User: The target is an HPt domain-containing protein from Eubacteriales, or one domain of it, and the site is mostly helical.

Target sequence: MQRTDRAAFGISDFYEAVGGDLDEVIDRLEDLDMVKENLLDFSEDTAYAELTENLRKNDSKDAFRAAHTLKGICYTFGIGRLGDSAAAICEELRRGAFPTGEMTERLTKEYDLVIRAIGRLRDGR

Starting minibinder, 78 residues: SIEDYFGSRAARMLIYVWFYVGYKKVERKDKEKGKKIKELLKILKQKDISDKDFEKVYNEILPYVGKYFLELYDKFWN

How do they meet?

Advisor: Binder helix 2 lays M13, L14, V17, Y20 and V21 across a largely hydrophobic patch including target L29, M34, I73 and F77. Helix 1 reaches target R65, while helix 4 and the tail meet target R28, H68 and Y75. All structures and outcomes here are computed predictions, not laboratory measurements.

User: What happens to binding with E55→K and E60→K?

Advisor: Predicted binding improves, making this mutant the working design. Neither helix 4 position holds a target contact before or after. The binder's tail trades a hydrogen bond to target H68 for one to R94, but the contacts don't clearly explain the gain.

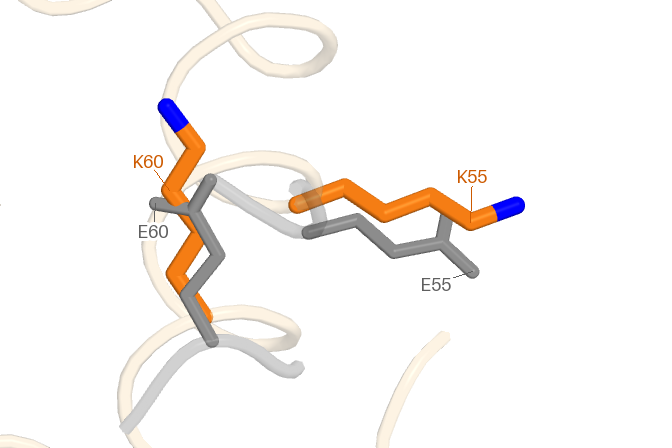
E55→K and E60→K, old side chains gray and new orange; target residues, blue in close-ups, are too distant to appear. Dashes in these pictures mark polar contacts in a single prediction; the text counts only contacts that most of the models share.

User: Does the L14→Y mutant bind more tightly than the working design?

Advisor: No; predicted binding is far weaker. Both side chains lie against target G72, I73 and T76, so the larger, more polar tyrosine probably fits this spot poorly.

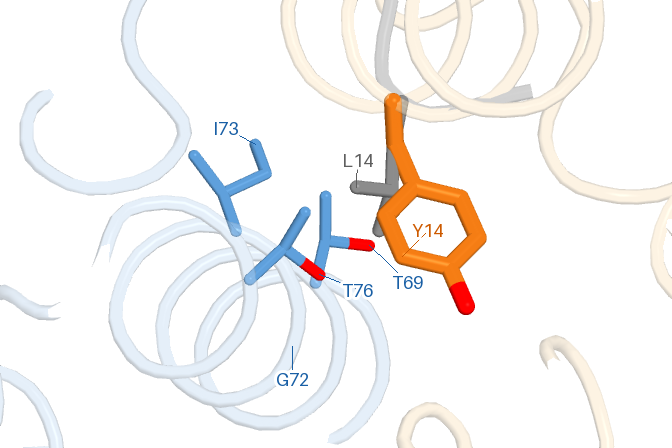
L14→Y beside target G72, I73 and T76.

User: Do R9→H, A11→M and K25→M make a weaker or stronger partner?

Advisor: Much weaker, as modelled. Binder K25 loses its salt bridge to target E30, and neither H9 nor M11 adds a firm contact. The bridge may matter, but no change is isolated.

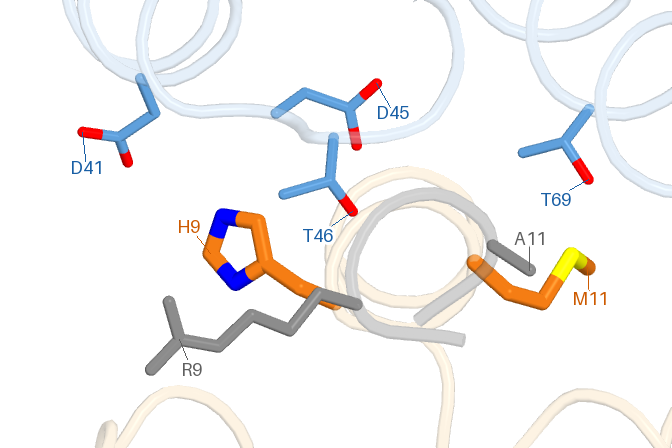
R9→H and A11→M beside target D41, D45, T46 and T69.

User: Describe how the mutant with K45→R and W77→S binds.

Advisor: It is predicted to bind more weakly than the working design. Binder R45, on helix 3, gains bonds to target N38 and D41, but losing the tail tryptophan's packing against target H68 and T69 seems to outweigh them.

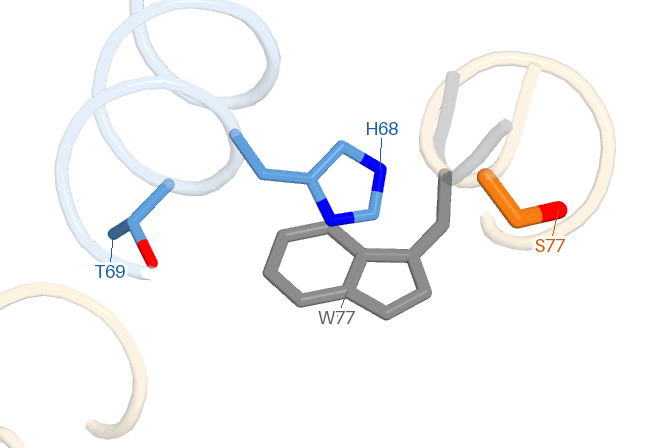
W77→S beside target H68 and T69.

User: Is pairing L14→I with Y20→S deleterious?

Advisor: Yes, severely, in the prediction. Isoleucine loses target T76, while serine gives up the hydrogen bond to target D31 and only grazes M34. Either loss could contribute.

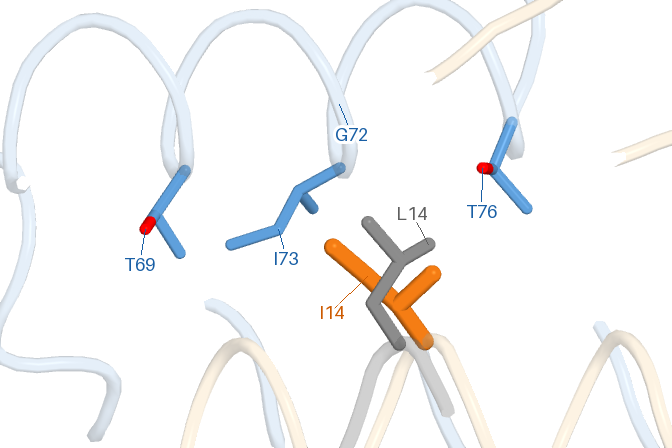
L14→I beside target G72, I73 and T76.

User: What happens if we go with R28→F in the binder?

Advisor: Computed binding is roughly unchanged, so the working design stays. The salt bridge from this helix 2 position to target E30 disappears, suggesting it is dispensable.

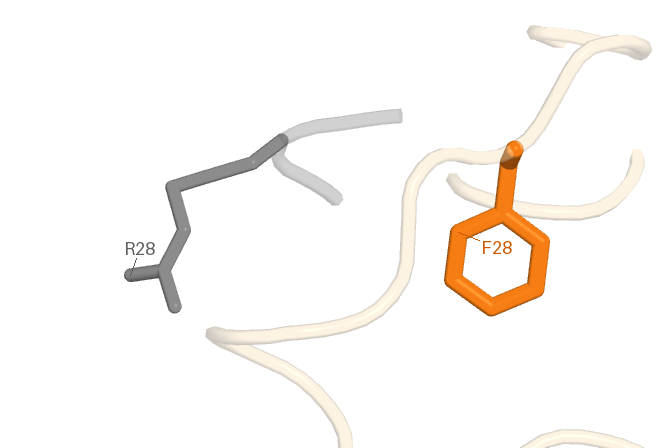
Binder R28→F, with the old binder overlaid on the new pose and no target residue near enough to draw.

User: Does Y16→W bind more tightly?

Advisor: Yes, predicted binding is tighter, and W16 joins the working design. Tyrosine has no lasting contact from this helix 2 position, whereas the larger indole reaches target M34, plausibly covering more of its hydrophobic side chain.

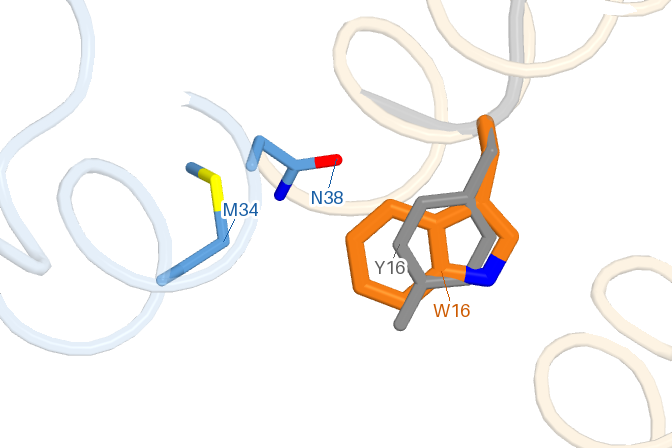
Y16→W beside target M34 and N38.

User: Is the binder with Y20→W and R28→Y a weaker or stronger partner?

Advisor: Apparently neither, as modelled, so both changes are dropped. Tryptophan preserves the hydrogen bond to target D31 and packing against M34, suggesting another aromatic donor can serve. Binder position 28 again loses its salt bridge.

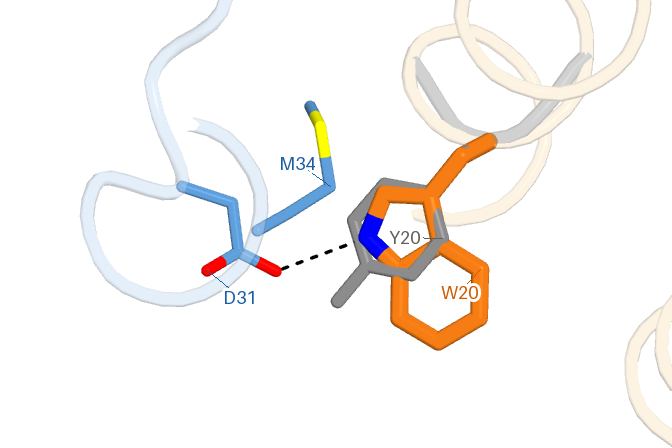
Y20→W beside target D31 and M34.

User: Describe binding with A10→S and R12→K.

Advisor: It is expected to about match the working design, which stays. On helix 2, S10 swaps packing against target T46 and A47 for hydrogen bonds to D45 and the A47 backbone, perhaps an even trade. Binder position 12 remains unengaged.

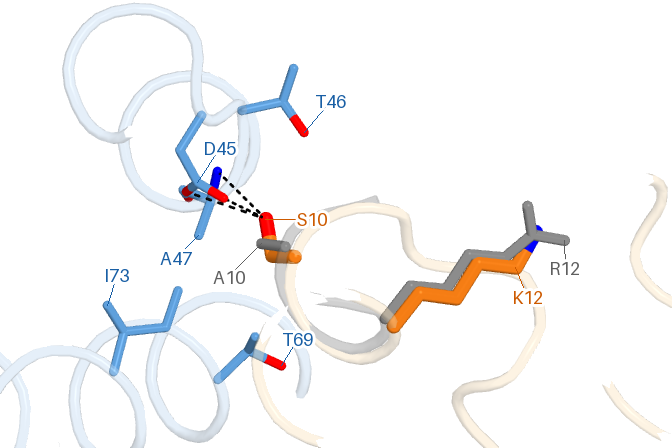
A10→S and R12→K with target D45, T46 and A47.

User: Are V17→L and Y20→L deleterious together?

Advisor: Yes, predicted binding falls sharply. Binder L17 shifts from target M34 to N38, and L20 cannot hydrogen-bond to target D31. Binder M13, L14 and W16 also lose contacts, so helix 2 may sit differently.

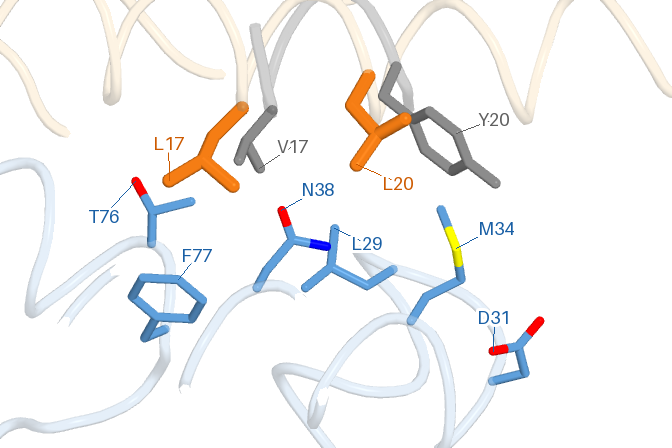
V17→L and Y20→L beside target D31, M34, N38 and F77.

User: What happens to binding with A11→E?

Advisor: It is predicted to weaken, despite a new salt bridge to target R65 and hydrogen bond to T69. Binder Y5 loses its bond to target H68, and binder A10 leaves target A47, so accommodating glutamate may disturb its neighbours.

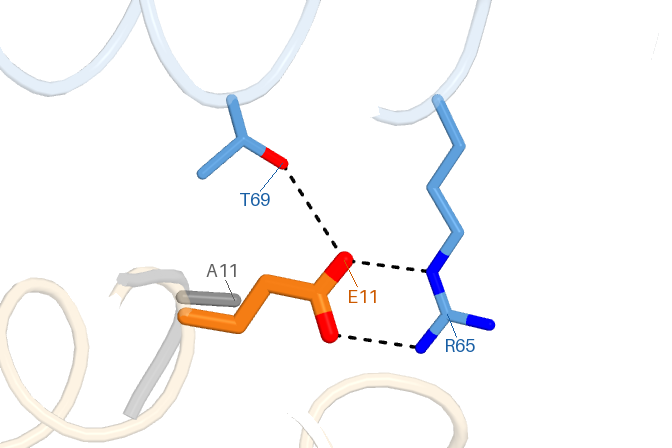
A11→E beside target R65 and T69.

User: Do R9→Y, L14→A and Y20→F give tighter binding?

Advisor: No; modelled binding is weaker. Each removes something: the salt bridge to target D45, leucine's packing against target G72, I73 and T76, and the hydrogen bond to target D31. Their costs can't be separated.

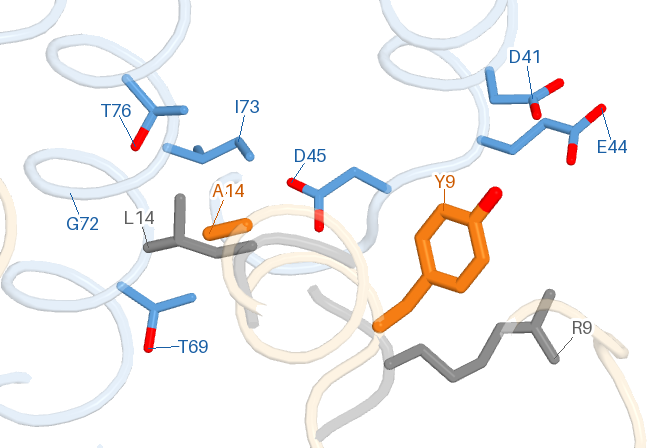
L14→A and R9→Y beside target D45, G72, I73 and T76.

User: Do Y5→H, Y20→N and W77→T make a weaker or stronger partner?

Advisor: Far weaker, the prediction suggests. Histidine keeps target R65 but loses the bond to H68, asparagine lets go of target D31 and M34, and threonine merely brushes target H68. Shrinking these aromatics probably loosens several regions together.

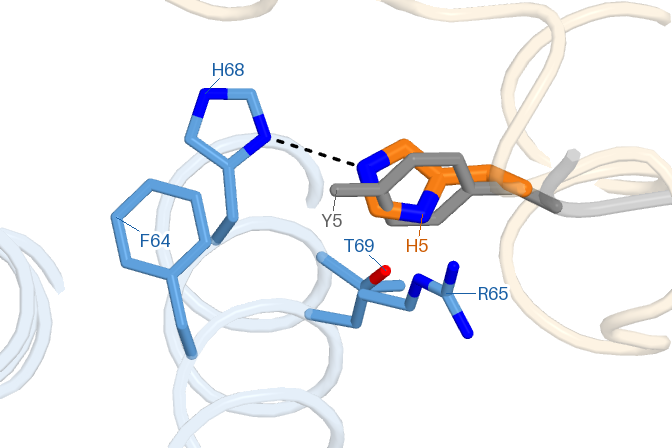
Y5→H beside target F64, R65, H68 and T69.

User: Describe binding with I61→L, L72→F and Y73→K.

Advisor: Predicted binding is tighter, and all three helix 4 changes enter the working design. Phenylalanine keeps target R28 and adds L29, while the other two positions stay out of steady contact. The broader ring is the likeliest contributor, though no mutant isolates it.

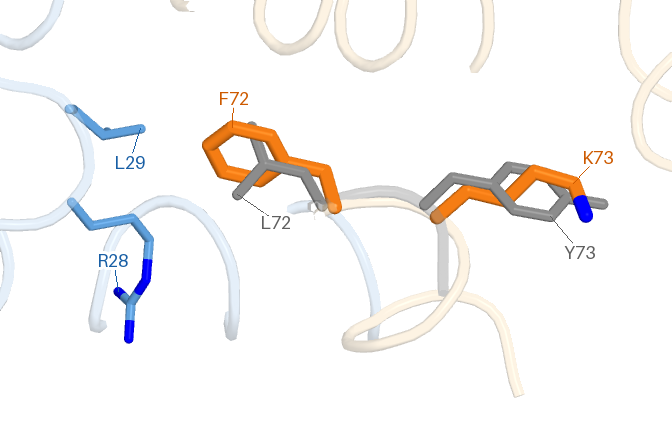
L72→F and Y73→K with target R28 and L29.

User: Is combining W18→Q, F76→Y and W77→N deleterious?

Advisor: Yes, the computed loss is large. Glutamine drops the hydrogen bond to target T76, tyrosine keeps target R28 but leaves Y75 and T76, and asparagine loses packing against target H68 and T69. Reduced aromatic coverage is a plausible cause.

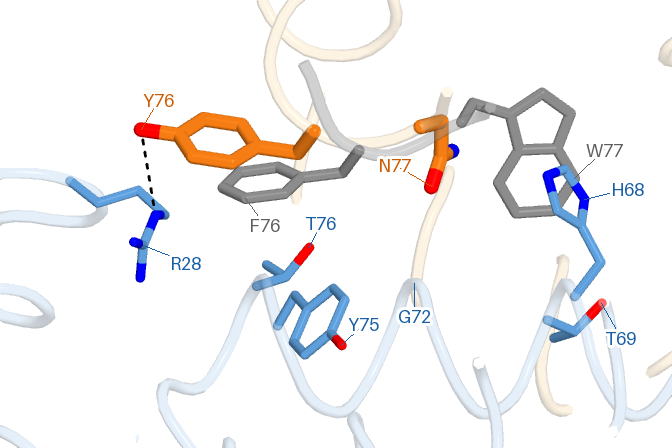
F76→Y and W77→N beside target R28, H68, T69, Y75 and T76.

User: What happens with binder changes R28→F, K45→E and F72→Y?

Advisor: Predicted binding gets weaker. Tyrosine hydrogen-bonds to the backbone of target R28 but loses L29, and glutamate may be repelled by target E37, which the lysine skims. A bridge to target E30 also goes, though R28→F alone appears neutral.

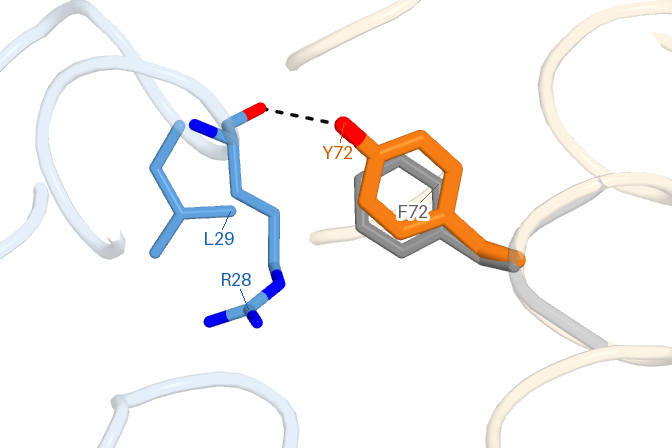
F72→Y beside target R28 and L29.

User: Does the mutant with Y5→N and Y20→R bind more tightly?

Advisor: No; it is predicted to be far weaker. Arginine forms a salt bridge with target D31 and keeps M34, but asparagine loses the ring's hold on target R65 and H68, and binder D4 loses its bridge to R65. That implicates helix 1 without clearing arginine.

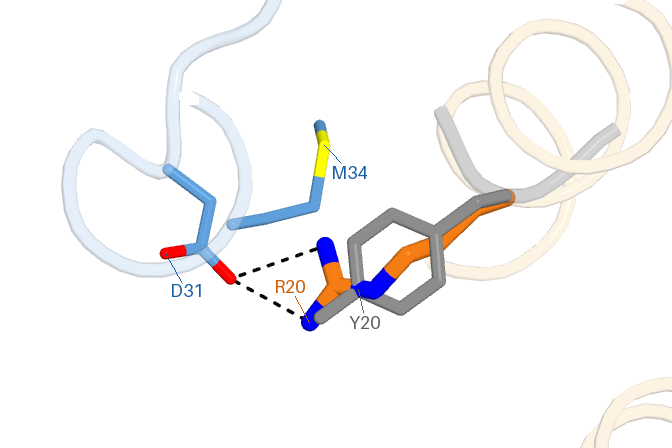
Y20→R beside target D31 and M34.

User: Do A10→Y, K25→E and F72→V make a weaker or stronger partner?

Advisor: Much weaker, as computed. Tyrosine adds contacts including target F42, L70 and I73, but glutamate breaks the bridge to target E30 and may repel it, while valine loses target R28 and L29. The added bulk could also crowd the interface.

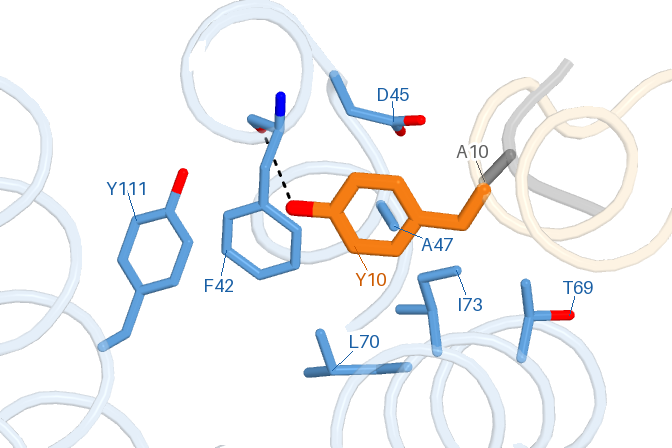
A10→Y beside target F42, D45, A47, L70 and I73.

User: Which design is best overall?

Advisor: The one carrying Y16→W, E55→K, E60→K, I61→L, L72→F and Y73→K. It is predicted to bind far better than the start, with a confidently modelled interface.

Its sequence: SIEDYFGSRAARMLIWVWFYVGYKKVERKDKEKGKKIKELLKILKQKDISDKDFKKVYNKLLPYVGKYFLEFKDKFWN

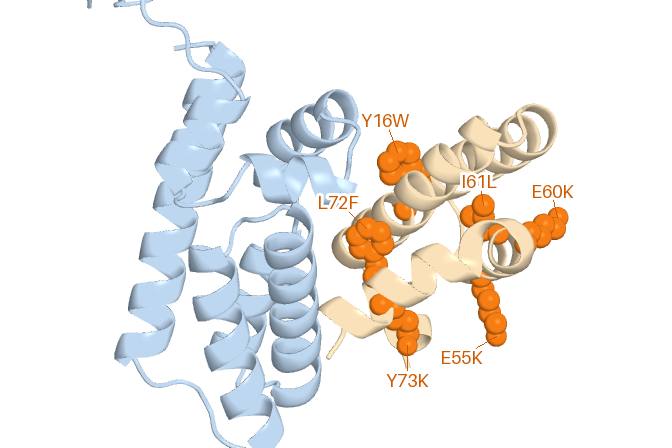
The final complex, target pale blue and binder pale orange, with changed side chains as orange spheres.

User: What does this target want from a binder?

Advisor: The predictions favor a hydrophobic helix 2 face, with M13, L14 and V17 over target I73 and F77, and W16 against target M34. Binder position 20 suits an aromatic hydrogen-bond donor, tyrosine or tryptophan, facing target D31.

Combined changes suggest, less certainly, keeping the binder's aromatics Y5, W18, F72, F76 and W77, plus a positive K25 opposite target E30. Binder R28 appears replaceable, and position 10 accepts small alanine or serine. Lysines at binder 55 and 60 are favored together, for unclear reasons.

In the binder, the predictions disfavor tyrosine at 14, glutamate at 11 and combinations that shrink the interface aromatics. New salt bridges bring no predicted gain here when existing packing is lost alongside them.